Mutating a nanobody against mesencephalic astrocyte derived neurotrophic factor

The target is mesencephalic astrocyte derived neurotrophic factor: RRMWATQGLAVALALSVLPGGRALRPGDCEVCISYLGRFYQDLKDRDVTFSPSSVEKELIKFCREARGKENRLCYYIGATDDAATKIINEVSKPLAHHIPVEKVCEKLKKKDSQICELKYDKQIDLSTVDLKKLRVKELKKILDDWGETCKGCAEKSDYIRKINELMPKYAPKAAGSRTDL

The starting nanobody, numbered sequentially like the target, is: EVQLVESGGGVVQPGRSLRLSCAASGFTISKNSMHWVRQAPGKGLEWIGNIDDDGEISYNPSLKSLVTISRDDSTNTLYLQMNSLRAEDTAIYYCAKGAEGSGGGPGIRGLDYWGKGTLVTVSS

Computed backbone of the complex, before any changes:
């Protein structure tokens, strides 16, 4: 009997009922783990001295190139010039001691829950997606990525029509495989 | 032609709540990153939070439990709800717009249009 195979589901449910849950669930801290993981690997690849001060200086440099959700992470940890909260040592010290990124992010979640609420935007596979199931915000994002606007759009169906009209131009592979107009 | 007009400030007792408004004209707030910033007497600017063009809201970590940002797209108005006000919340509160292409990030960098501010005084 594989009772252990179902513990993951039971643990996930238990975490949803425990206040102040400290264990990370799948997908928790997505941006924190990914970004700090890449940063840590960059330090190792360049053979940087693992002292708290060196790691801190390198993190500030790394954050200067951050955009979008990763720039938001950098702000929350105090790695930007205008950051309101300066908790960068809560990142640099444990990384200098080779603490796993998942553990670092788990502790940071207790400092500011916004750190672990950051998620990357999902990539939409235009060859398979049902546009009718997307929210208007997601439909606008598709058009924005193409550099297009939907002038005169008032309803969701207007956005869907505009995307279908433009798909042969911007996503010809997807246009050839889709049948929903 | 871009204008931001804050309102709702005034004198309020500690422990009370206050809602500030920012009426915007000359642009559409739902297509821009909109920010609240405050400046206490003798202090520098303190970023409170923003709502970006995706509708995602970010807060200053030291204030996020005390404030709520919202907007009403039909009236082109940004709001700041403040709760459990303390004397240190006495400040001029500014509404600000992020520059085109800024991406709506947190912080005060890249804010190109500011309102004149509304004074909130928290005193007993």
């Amino acid at each position: 009997r594989r009772m252990w195979a179902t513990q993951g589901l039971a643990v996930a449910l238990a975490l949803s009922v425990l206040p102040g849950g400290r264990a990370l669930r799948p997908g928790d801290c997505e941006v924190c783990i990914s970004y700090l993981g890449r940063f840590y690997q960059d330090l190792k690849d360049r053979d940087v001295t693992f002292s708290p001060s060196s790691v801190e200086k390198e993190l500030i440099k790394f954050c200067r190139e951050a955009r979008g959700k990763e720039n938001r992470l950098c702000y929350y940890i105090g790695a930007t010039d205008d950051a309101a909260t300066k908790i960068i040592n809560e990142v640099s010290k444990p990384l200098a001691h080779h603490i796993p990124v998942e553990k670092v992010c788990e502790k940071l979640k207790k400092k500011d829950s916004q750190i672990c609420e950051l998620k990357y935007d999902k990539q939409i596979d235009l060859s398979t997606v049902d546009l009718k199931k997307l929210r208007v915000k997601e439909l606008k994002k598709i058009l924005d990525d193409w550099g297009e606007t939907c002038k005169g759009c008032a309803e969701k169906s207007d956005y869907i029509r505009k995307i279908n009209e433009l798909m042969p131009k911007y996503a010809p592979k997807a246009a050839g495989s889709r049948t929903d107009l | 032609e871009v204008q931001l007009v804050e309102s709702g400030g005034g004198v309020v007792q500690p422990g009370r709540s206050l809602r500030l408004s920012c009426a915007a004209s000359g642009f559409t707030i739902s297509k821009n990153s909109m920010h609240w910033v405050r400046q206490a007497p003798g202090k520098g600017l303190e970023w409170i939070g923003n709502i970006d063009d995706d509708g995602e809201i970010s807060y200053n970590p030291s204030l996020k439990s005390l404030v709520t940002i919202s907007r009403d797209d039909s009236t082109n108005t940004l709001y700041l709800q403040m709760n459990s006000l303390r004397a240190e919340d006495t400040a001029i509160y500014y509404c600000a717009k992020g520059a085109e292409g800024s991406g709506g990030g947190p912080g005060i960098r890249g804010l190109d249009y500011w309102g004149k501010g509304t004074l909130v005084t928290v005193s007993s």

All structures and binding effects here are computed predictions, not measurements.

Round 1 gives the binder proline in place of Asp54 in CDR2 and alanine in place of Gly107 in CDR3. For this variant, we'd expect binding on par with the parent sequence, meaning the best design so far. Pro54 escapes a like-charge pairing with target Asp121 but gives up contact with target Lys137, while Ala107 rests against target Asp82. The binder shifts, trading other contacts as well, so gains and losses may cancel. Neither mutation is kept.

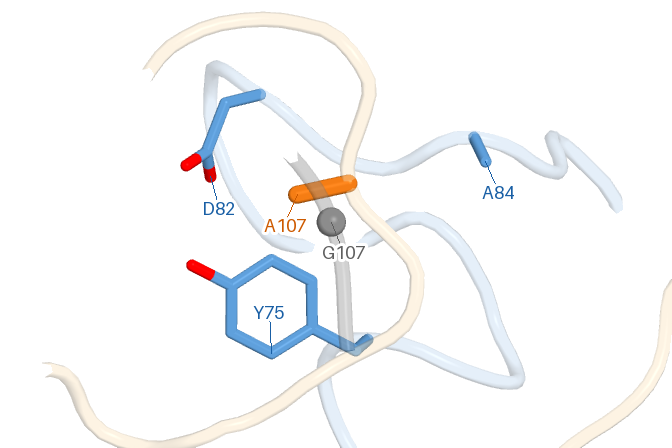
Alanine in place of Gly107 near target Tyr75, Asp82 and Ala84, with the old side chain gray, the new one orange and target residues blue. In every panel, a dashed line is a polar contact in that particular model; the text goes by what most predictions agree on, which may be fewer bonds.

Round 2 tries asparagine in place of Asp54 and arginine in place of Pro106 in CDR3. This leaves the predicted hold looser, and the parent stays. Pro106 lies against target Arg72 and Tyr75, so an arginine there might be repelled by the former, but the variant has no reliable pose in which to check that.

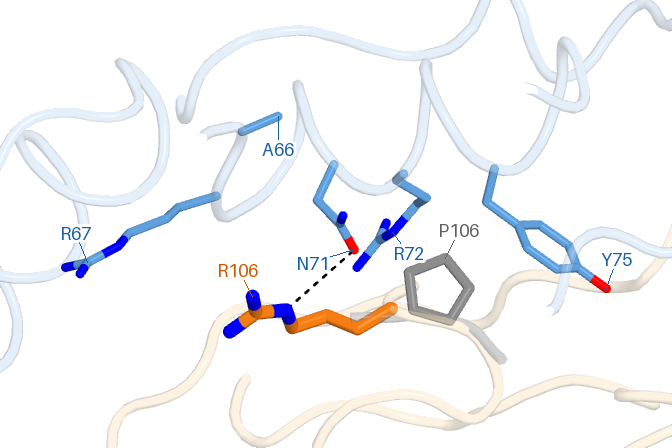
Arginine in place of Pro106, with target Asn71, Arg72 and Tyr75.

Round 3 puts glycine in place of Ser102 and lysine in place of Arg109, both in CDR3: predicted binding stays about the same. Position 102 makes no lasting contact either way. Lys109 loses arginine's salt bridge to target Asp81 and only grazes target Asp82, which suggests the bridge contributes little. The parent is unchanged.

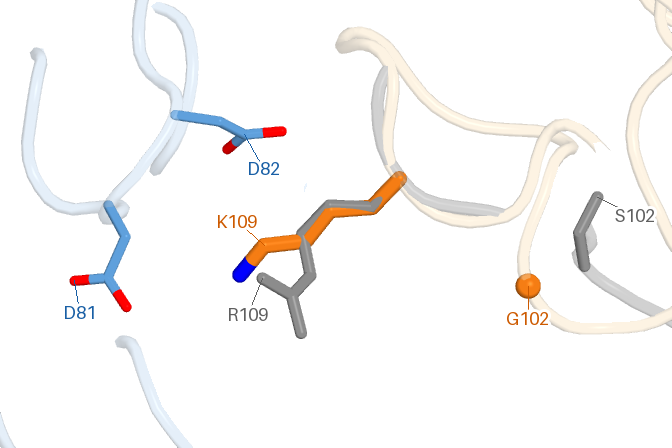
Lysine in place of Arg109 and glycine in place of Ser102, with target Asp81 and Asp82 and the old binder overlaid on the new pose.

Round 4 brings leucine in place of Ser58 in CDR2 and methionine in place of Arg109. Compared with the parent sequence, this binder shows a loss of predicted affinity and is dropped. Neither greasy side chain can reproduce the old polar contact, a hydrogen bond from Ser58 to target Tyr76 or the bridge from Arg109 to target Asp81. Leucine may also be too bulky, though the pose is too uncertain to tell.

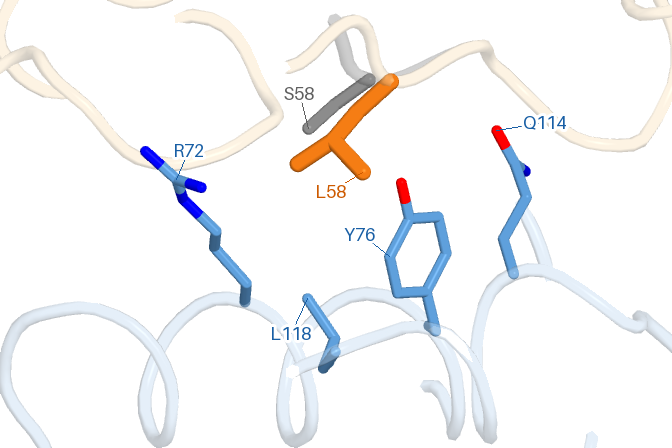
Leucine in place of Ser58, with target Arg72, Tyr76, Gln114 and Leu118.

Round 5 has threonine in place of Tyr59 in CDR2 and aspartate in place of Gly107; computed affinity decreases, so the parent stands. Tyr59 makes a backbone hydrogen bond to target Gln114, and Gly107 brushes target Tyr75 and Asp82. A new acid beside that aspartate could be unfavorable, but no dependable pose emerges to show it.

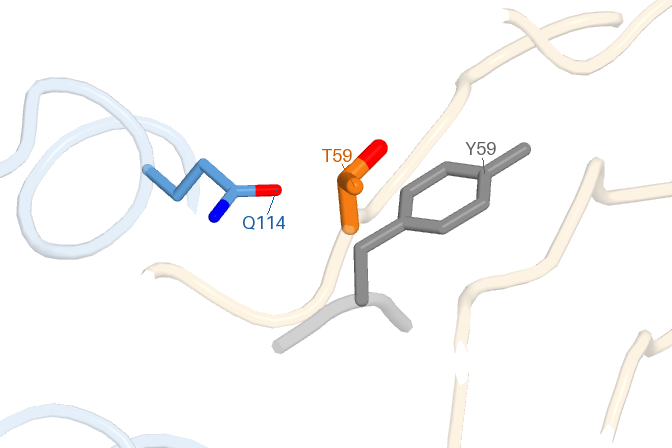
Threonine in place of Tyr59, with target Gln114.

Round 6 uses lysine in place of Asp54 and leucine in place of Pro106. We'd expect this variant to bind more strongly than the parent sequence. Lys54 turns the like-charge pairing with target Asp121 into a salt bridge. Leu106 keeps proline's contacts with target Arg72 and Tyr75 and also reaches target Tyr76, a natural match for a hydrophobic side chain. Either mutation could account for the gain, and both are carried forward.

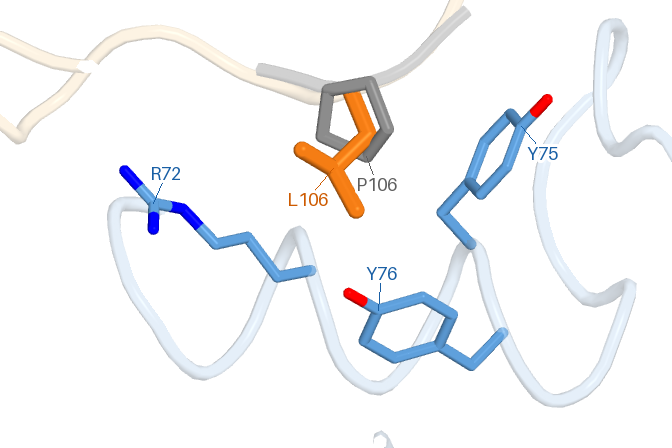
Leucine in place of Pro106, with target Arg72, Tyr75 and Tyr76.

Round 7 puts tryptophan in place of Asp52 in CDR2 and proline back in place of Leu106. The pair leaves the modelled hold far looser and is discarded. Pro106 touches the same target residues as leucine, whereas Trp52 merely leans on target Arg72 where aspartate forms a salt bridge. That lost charge pair is the likelier cause, although the reversion may share the blame.

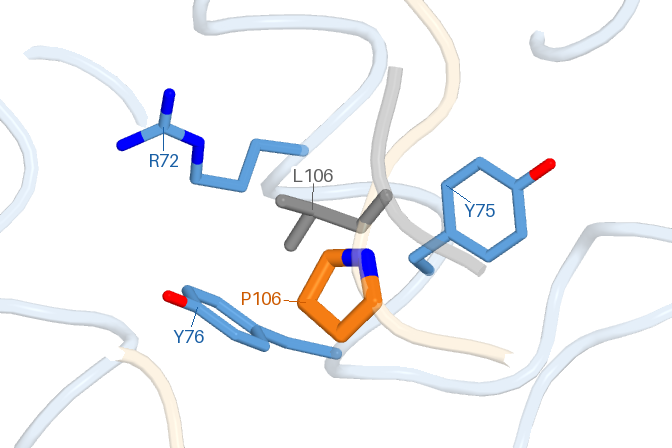
Proline in place of Leu106, with target Arg72, Tyr75 and Tyr76.

Round 8 tries glycine in place of Ser58 and glutamate in place of Leu106: predicted binding goes up sharply. The new residues themselves do little. Gly58 loses the hydrogen bond to target Tyr76, and Glu106 only skims target Asn71 and Arg72.

The binder does settle differently, however. Its Trp47 now lies against target Arg72, its Asn50 hydrogen bonds to the same arginine, and its Pro61 meets target Tyr75. In exchange, binder Asp52 and Glu56 lose their bridges to target Arg72, and binder Ile108 loses a backbone hydrogen bond to target Asp82. Removing the side chain at 58 may make room for this fit, but the two mutations aren't tested separately. Both enter the parent sequence.

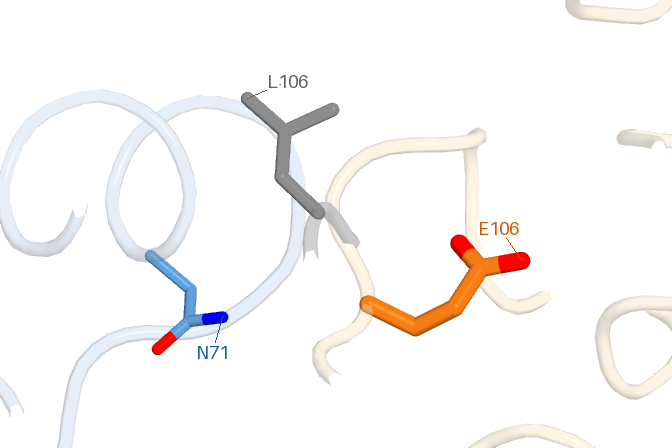
Glutamate in place of Leu106, with target Asn71 and the old binder overlaid on the new pose.

Round 9 brings tryptophan in place of Tyr59 and leucine in place of Gly104 in CDR3. Against the parent sequence, this binder shows a large loss of predicted affinity. Trp59 keeps the backbone bond to target Gln114, but the one from position 104 moves from target Arg72 to target Asn71, and the leucine lies on target Tyr75. The pose shifts, taking binder Pro61 off that tyrosine and bringing binder Glu56 near the like charge of target Asp121. The extra bulk plausibly disturbs the fit, and neither mutation is kept.

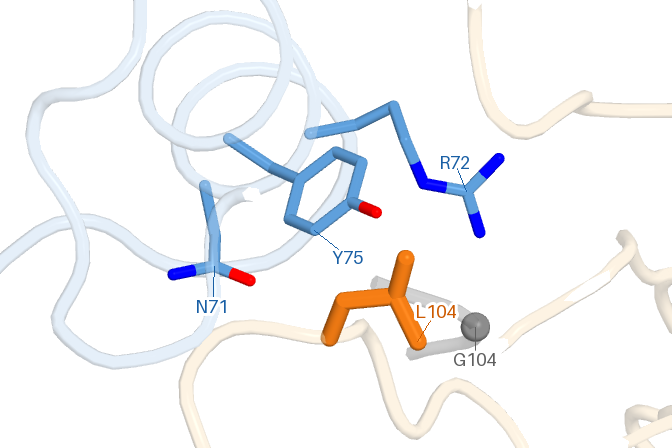
Leucine in place of Gly104, with target Asn71, Arg72 and Tyr75 and the old binder overlaid on the new pose.

Round 10 has glutamate in place of His35 in CDR1 and glutamine in place of Gly101 in CDR3; computed affinity falls steeply, and the parent stays. Position 35 only grazes target Arg72 before and after, position 101 has no stable partner, and binder Glu106 gains contact with target Arg67. These contacts don't explain the drop.

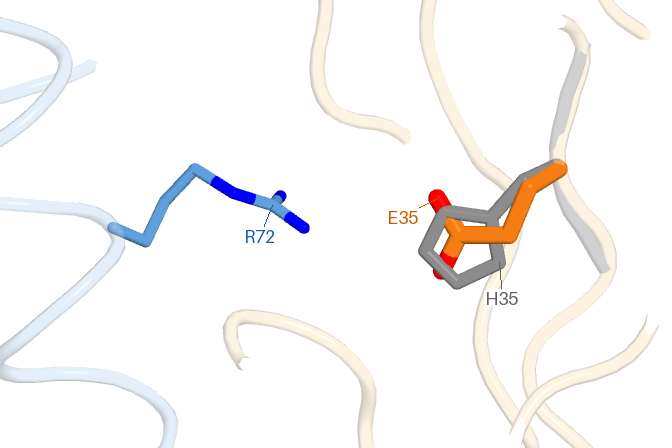
Glutamate in place of His35, with target Arg72 and the old binder overlaid on the new pose.

Round 11 uses leucine in place of Ile29 in CDR1 and aspartate in place of Gly58. Here we'd expect far weaker binding than the parent's, so the pair is set aside. Ile29 has no regular contact with the target, while Gly58 sits just within reach of target Arg72, Tyr76 and Gln114. The variant can't be placed reliably, but together with the earlier leucine at 58, it suggests that this spot has little room.

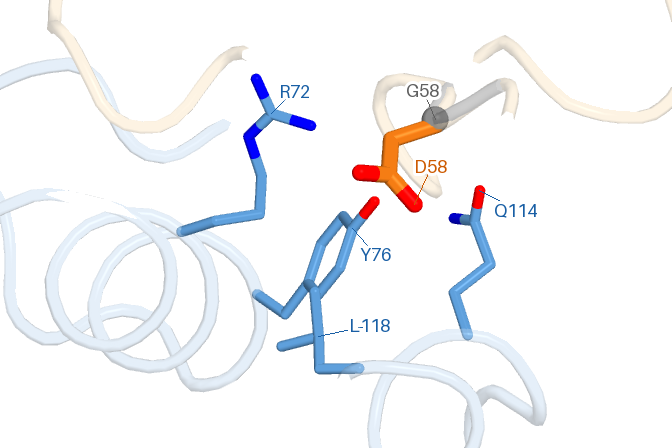
Aspartate in place of Gly58, overlaid on the earlier design's pose, with target Arg72, Tyr76, Gln114 and Leu118.

Round 12 puts histidine in place of Tyr59 and aspartate in place of Gly101. This leaves the predicted hold looser, and the parent stands. His59 preserves the backbone bond to target Gln114, Asp101 meets target Lys137, and binder Glu106 adds contacts with target Arg67 and Gly68. The cost isn't apparent from the contacts; it might lie in losing tyrosine's ring or glycine's flexibility.

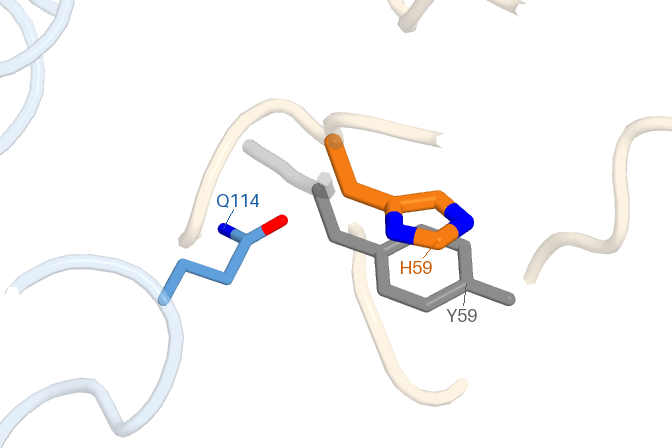
Histidine in place of Tyr59, with target Gln114.

Round 13 tries leucine in place of Tyr59 and proline in place of Gly105 in CDR3: modelled binding goes down. Leu59 retains the backbone bond to target Gln114. Pro105 rests on target Gly68 and Arg72 and bonds through its backbone to that arginine instead of target Asn71. Binder Gly104 loses its own bond to the arginine, and binder Pro61 leaves target Asp112. A stiffer loop may suit this surface less well, though leucine could contribute. Both mutations are dropped.

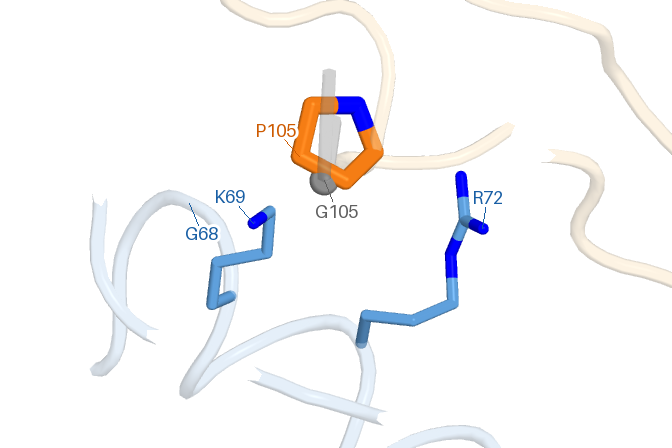
Proline in place of Gly105, with target Gly68, Lys69 and Arg72.

Round 14 brings serine in place of Gly101 and aspartate in place of Ser102. Compared with the parent sequence, this binder shows a large loss of computed affinity and is not kept. Ser101 has no stable partner, and position 102 goes from brushing target Gly68 to holding a negative charge near target Asp121. Repulsion or reduced loop freedom may outweigh a new hydrogen bond from binder Asn60 to target Tyr75.

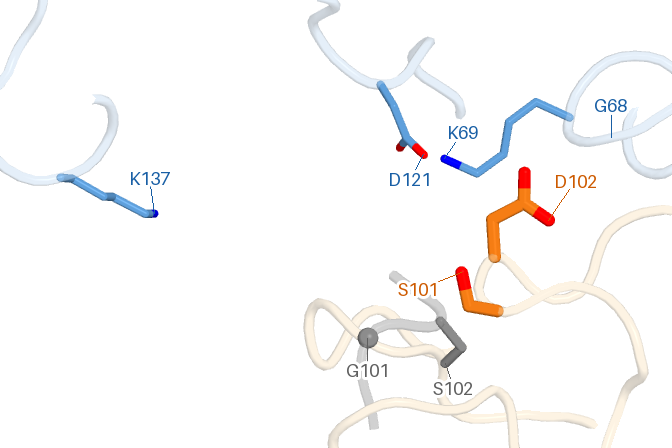
Aspartate in place of Ser102 and serine in place of Gly101, with target Gly68, Lys69, Asp121 and Lys137.

Round 15 has asparagine in place of Asp52 and leucine in place of Tyr59; predicted affinity decreases greatly, and the parent stays. Asp52 lightly touches target Lys69, so neutralizing it may remove some attraction. Without a trustworthy pose, we can't tell whether the backbone bond from position 59 to target Gln114 survives.

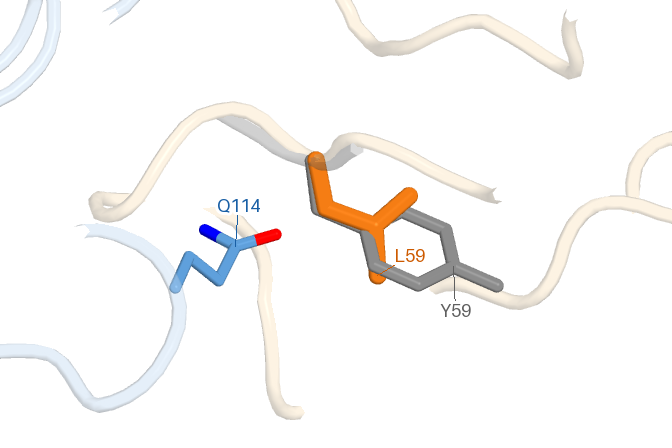
Leucine in place of Tyr59, overlaid on the earlier design's pose, with target Gln114.

The best design comes from round 8, carries Lys54, Gly58 and Glu106, and is predicted to bind far better than the start: EVQLVESGGGVVQPGRSLRLSCAASGFTISKNSMHWVRQAPGKGLEWIGNIDDKGEIGYNPSLKSLVTISRDDSTNTLYLQMNSLRAEDTAIYYCAKGAEGSGGGEGIRGLDYWGKGTLVTVSS

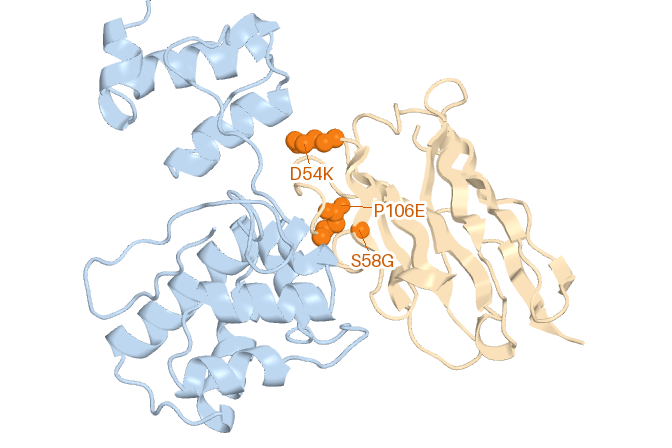
The whole final complex, with the target pale blue, the binder pale orange and the side chains that differ from the start as orange spheres.

The predictions favor a binder that covers the target's helical Arg72, Tyr75 and Tyr76 with the rings of framework Trp47 and Pro61, while its polar Asn50 hydrogen bonds to the arginine. Around that patch they favor complementary charges: binder Lys54 with target Asp121, binder Glu56 with target Lys69, and binder Lys64 with target Asp112. Backbone hydrogen bonds from binder Tyr59, Gly104 and Gly105 reach target Gln114, Arg72 and Asn71, respectively.

Because the mutations all come in pairs, preferences at single binder positions are inferences. The predictions lean toward Gly58 together with Glu106, aspartate at 52, tyrosine at 59, and glycines at 101, 104 and 105. They argue against larger side chains at 58, bulk or rigidity in that glycine-rich stretch of CDR3, and acidic residues facing target Asp121.